The surface covered by this nanobody lay along a helix and a neighbouring loop of a bacterial STAS domain-containing protein, where exposed leucines and prolines sat among charged side chains.

Target sequence: MTRSASNPLQLPKELTYRQGRDCLLRLRPLVTGHADAQVVLDASAVKVFDSAALAVLLACRRAAQEVGKQLIVEGLPKGLQSMAVLYGVDGLLMPAPVPDAAATAQQG

Starting nanobody: QLQLVESGGGLVQAGGSLRLSCTASGSASDMGWFRQGPGKEREFVAYILSSNGRTYYADSVKGRFTISRDNAKNTLYLQMNSLKSEDTAVYYCAAYDPDDTNSFVWGKGTRVTVSS

Every structure and every effect on binding described here was computed, not measured. Numbering runs sequentially along each chain and follows no antibody scheme.

In the starting design, which served as the first lead, binder Y47, Y96 and F104 surrounded target R26, and binder D30 formed a salt bridge with it. Binder Y47, L49 and Y56 covered target L30, one helical turn away.

The first design combined R to V at position 54 with Y to W at position 96, and was predicted to be affinity-neutral. Tryptophan rested against target R26 as tyrosine had, while valine gave up only glancing contacts with target H34 and A35. The current lead was kept.

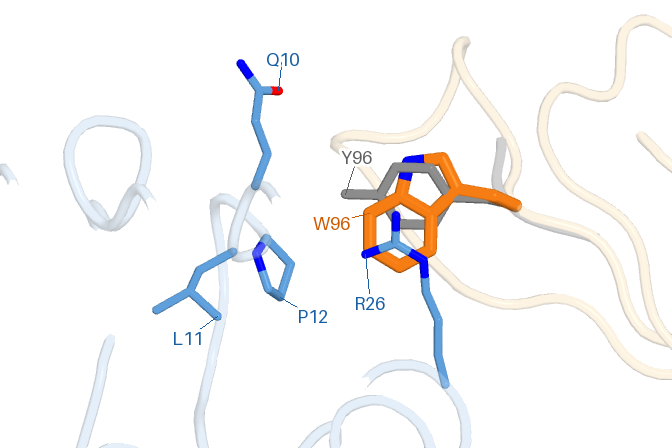
Y to W at position 96 near target P12 and R26, with the old side chain gray, the new one orange and target residues blue. The close-ups each come from a single predicted structure, whose polar contacts are dashed; a bond that most other predictions lack is treated as absent in the text.

With Y to S at position 47 and Y to F at position 96, predicted binding was far weaker than the current lead's. Both tyrosines had touched target R26, and Y47 also reached target L30. The variant could not be placed reliably, so its new contacts were unknown, but serine probably left a gap where the ring had been.

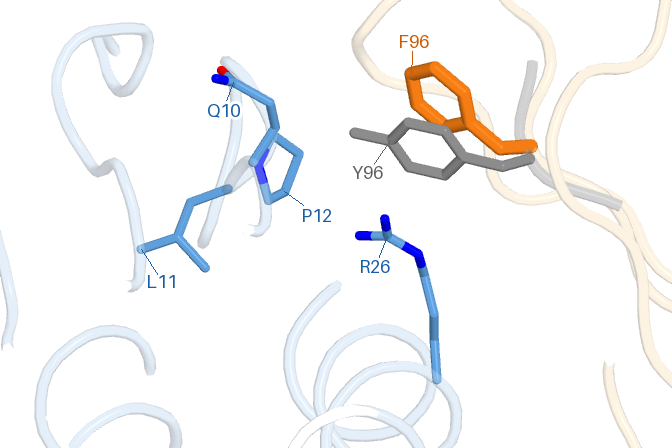
Y to F at position 96, overlaid on the earlier pose near target P12 and R26.

When Y to W at position 47 and N to E at position 102 were introduced, modelled binding declined sharply. No dependable pose emerged. The larger ring may have crowded target R26 and L30, or glutamate may have fitted poorly where asparagine had met target P12.

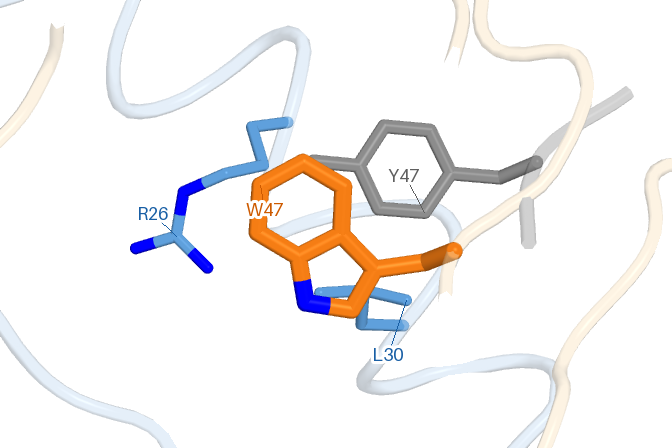
Y to W at position 47 beside target R26 and L30.

L to V at position 49 with F to Y at position 104 gave what was expected to be a much poorer binder. Its placement was uncertain. Valine might have fallen short of target L30, while the added hydroxyl needed room where phenylalanine had lain against target D22 and R26.

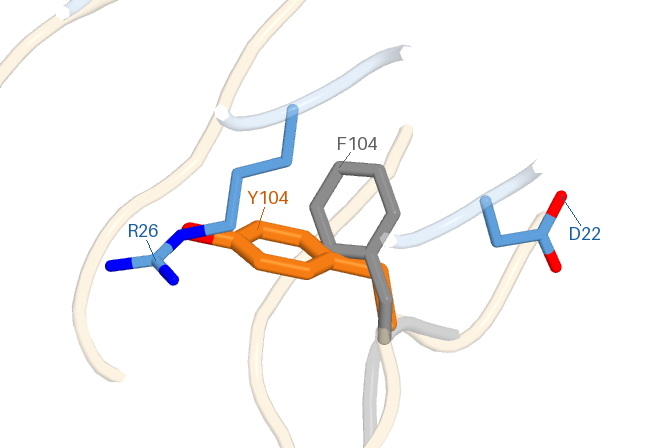
F to Y at position 104, overlaid on the earlier pose beside target D22 and R26.

Pairing L to G at position 49 with Y to S at position 96 was predicted to reduce affinity greatly. The mutations removed the bulk that had met target L30 and R26, respectively, which could explain why no clear binding arrangement remained.

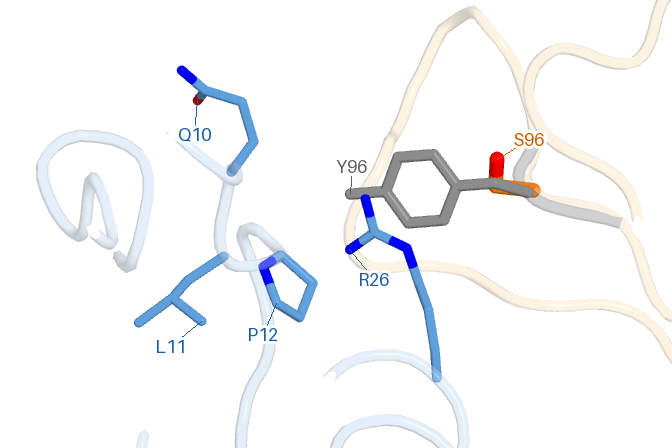
Y to S at position 96, overlaid on the earlier pose near target P12 and R26.

For D to N at position 30 with L to D at position 49, computed binding was far weaker. The geometry was unresolved, but both mutations carried plausible costs. Neutral asparagine could not keep the salt bridge to target R26, and aspartate brought a charge to hydrophobic target L30.

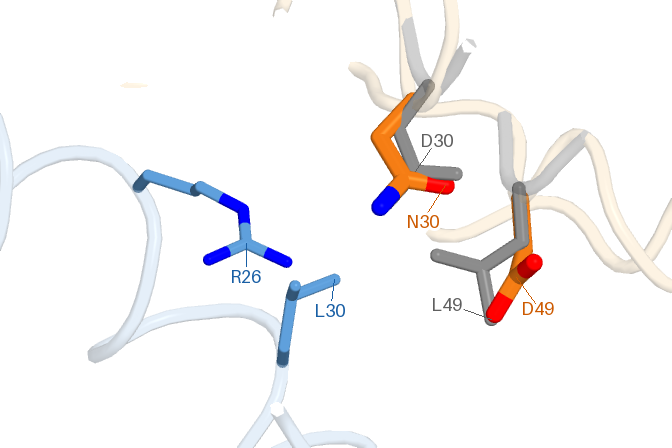
D to N at position 30 and L to D at position 49, overlaid on the earlier pose with target R26 and L30.

When L to S at position 49 accompanied D to P at position 100, predicted binding fell steeply. The complex was poorly defined. Small, polar serine was probably a poor partner for target L30, and although binder D100 had only grazed target K13, proline could have reshaped the binder's loop.

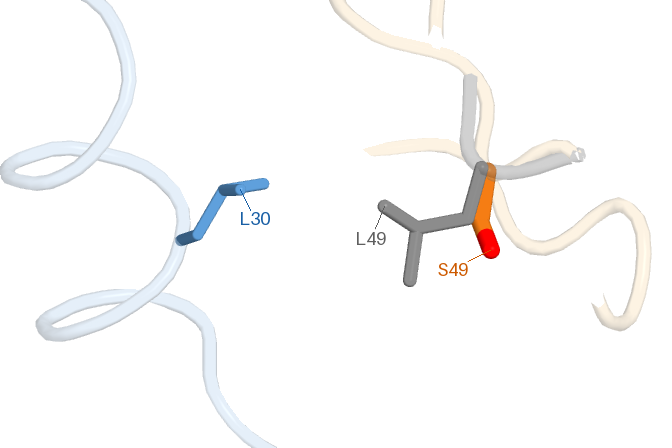
L to S at position 49, overlaid on the earlier pose beside target L30.

N to D at position 52 with Y to P at position 96 yielded a poorer predicted binder, with no trustworthy pose. Binder N52 had only brushed target S6. Proline removed the ring beside target R26 and, lacking a backbone amide hydrogen, may also have disturbed the local fold.

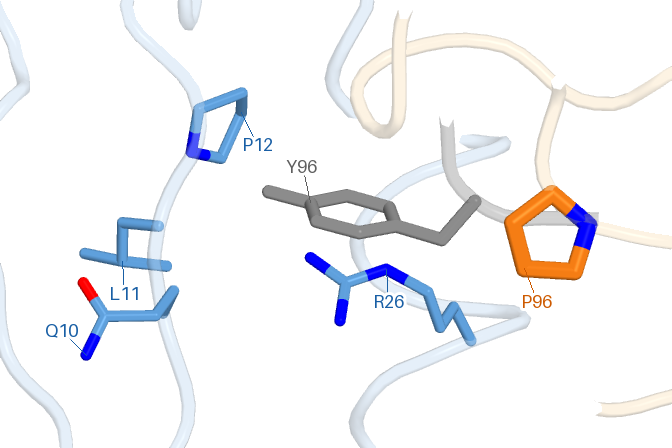
Y to P at position 96 near target P12 and R26.

Y to N at position 56 plus D to N at position 100 was modelled as affinity-reducing. The new contacts could not be established. Asparagine probably covered less of target L30 and G33 than tyrosine had, and the second mutation removed a negative charge near target K13.

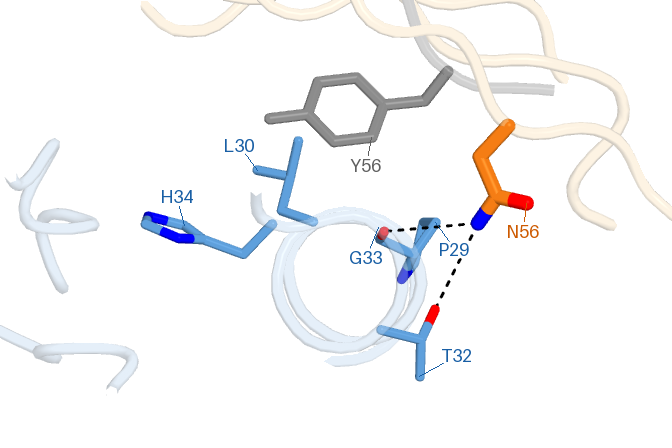
Y to N at position 56 beside target L30 and G33.

With Y to K at position 56 and Y to V at position 96, binding was expected to be far weaker. The design had no settled placement. It had lost one ring over target L30 and G33 and another against target R26, flat surfaces that flexible lysine and short valine were unlikely to replace.

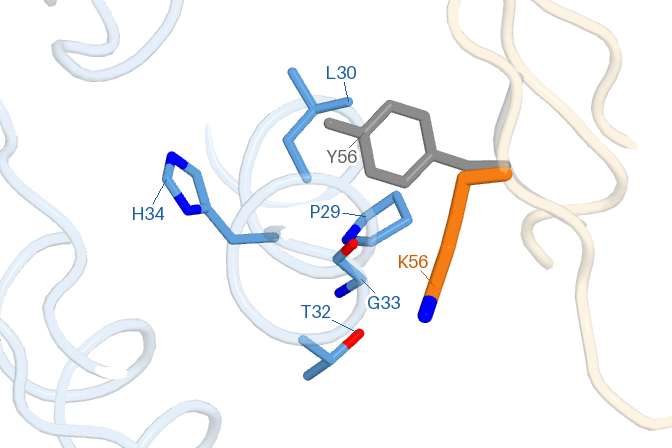
Y to K at position 56, overlaid on the earlier pose beside target L30 and G33.

On introducing R to Y at position 54 and Y to S at position 56, predicted binding declined. The pose was doubtful. A ring at position 54, which had merely skimmed target H34 and A35, apparently did not make up for the one taken from target L30 and G33.

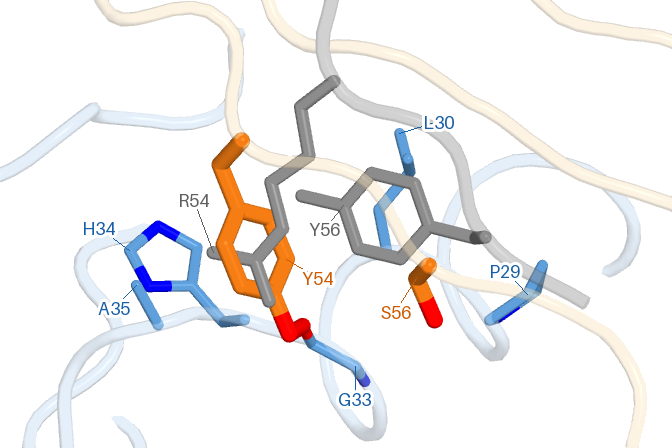
R to Y at position 54 and Y to S at position 56 near target L30, G33, H34 and A35.

L to E at position 49 with S to K at position 51 made a much poorer binder in the predictions. Without a reliable complex, the reasons remained inferences: glutamate put a charge by target L30, and lysine might have repelled target R3, which serine had lightly touched.

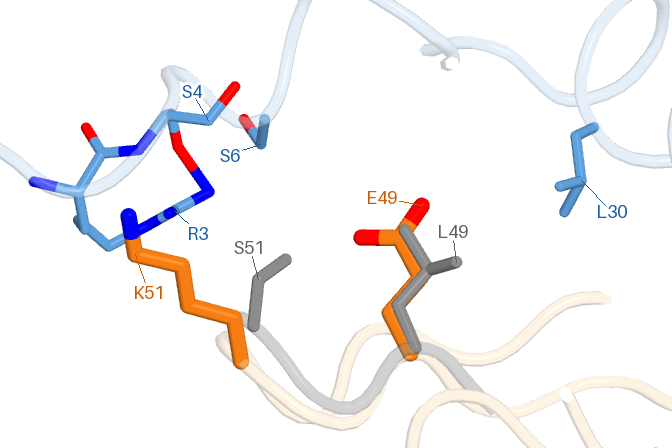
L to E at position 49 and S to K at position 51, overlaid on the earlier pose near target R3 and L30.

S to D at position 51 with Y to W at position 96 was predicted to enhance affinity, and this design became the current lead. The pose shifted, tryptophan reached target P12, D22 and C23 as well as R26, and binder N102 gained a hydrogen bond to the backbone of target K13. Binder D51 made no persistent contact. Since the same tryptophan had appeared in the neutral first design, it could not be credited alone.

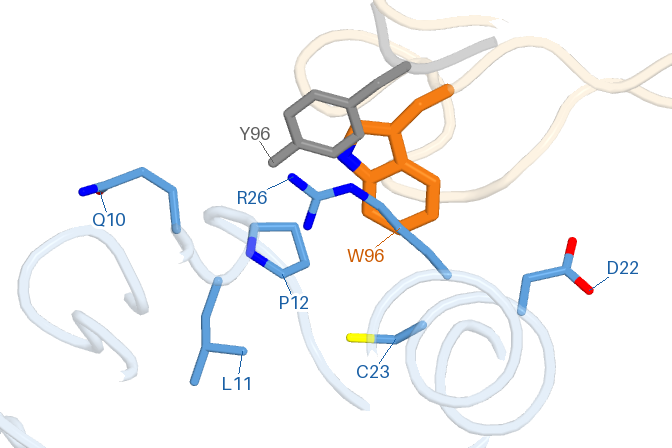
Y to W at position 96 among target P12, D22, C23 and R26.

With W to S at position 96 and N to W at position 102, computed binding was far weaker than the current lead's. No convincing pose was found. Serine surrendered the broad contact around target R26, while a bulky ring at position 102 may have disrupted the hydrogen bonds to the backbone of target K13 and E14.

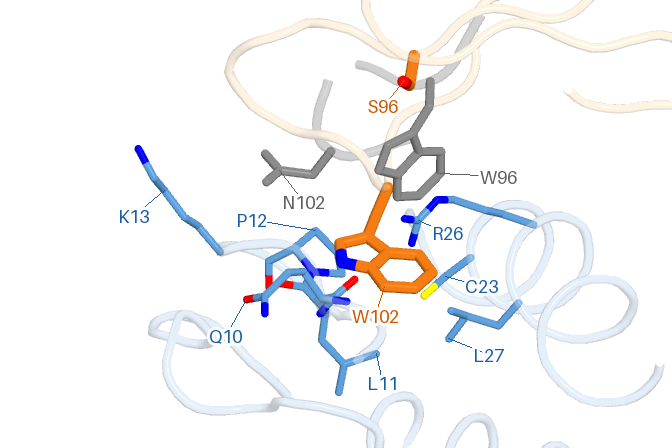
W to S at position 96 and N to W at position 102, overlaid on the earlier pose near target P12, K13 and R26.

When N to Y at position 52 and N to D at position 102 entered the current lead, predicted binding improved greatly, and both were carried forward. Binder Y52 had no lasting target contact. Aspartate kept the hydrogen bonds to the backbone of target K13 and E14, where a carboxylate may have been a stronger acceptor for amide hydrogens. The pose moved again: binder Y47 gained a hydrogen bond to the backbone of target R26, and binder T101 gained bonds to target R26 and the backbone of target Q10. The benefit may thus have come partly through unmutated residues, though neither mutation was tested alone.

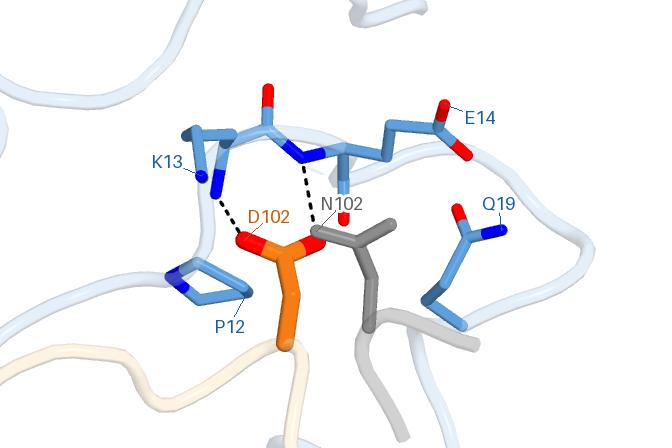
N to D at position 102 beside target P12, K13, E14 and Q19.

W to Q at position 96 with D to T at position 99 was expected to give a much poorer binder. Glutamine scarcely reached target R26, and binder T101 lost its hold on target Q10 and R26. Position 99 had no stable target contact before or after, but either mutation could have unsettled the loop carrying T101.

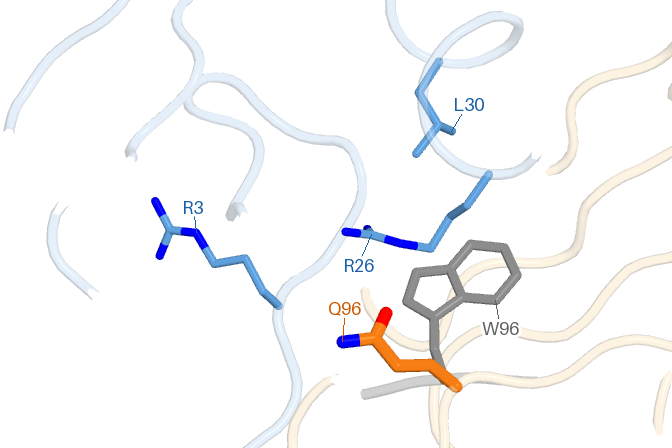
W to Q at position 96 with target R3, R26 and L30.

The best design overall carried S to D at position 51, N to Y at position 52, Y to W at position 96 and N to D at position 102. It was predicted to bind far better than the start, with a confidently modelled interface.

Final nanobody: QLQLVESGGGLVQAGGSLRLSCTASGSASDMGWFRQGPGKEREFVAYILSDYGRTYYADSVKGRFTISRDNAKNTLYLQMNSLKSEDTAVYYCAAWDPDDTDSFVWGKGTRVTVSS

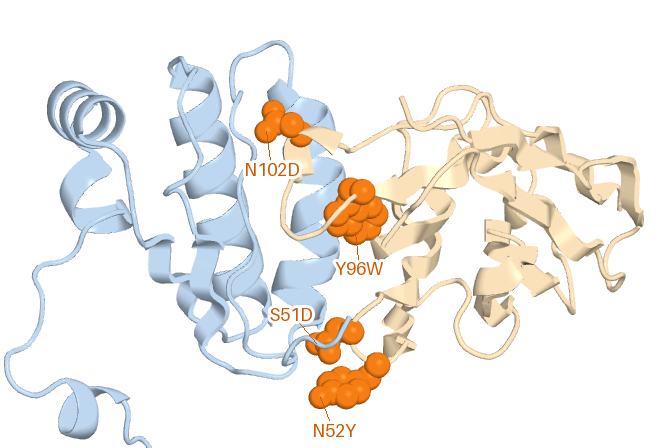
The final complex, with the target pale blue, the binder pale orange and side chains differing from the start as orange spheres.

The predictions favored a binder that enclosed target R26 with aromatic Y47, W96 and F104, supported by a hydrogen bond from T101, and that covered target L30 with Y47, L49 and Y56. At the target's loop they favored short acidic side chains, with binder D102 bonding to the backbone and D100 pairing with target K13. Binder F34, F44 and W106 covered more of the helix and E41 paired with target R21, although these were never varied.

The predictions disfavored designs with a non-aromatic residue at position 56 or 96, a smaller or charged residue at 49, or a longer side chain at 102, as well as both replacements of Y47. Because mutations always came in pairs, these preferences were best supported where they recurred, at binder positions 49, 56 and 96.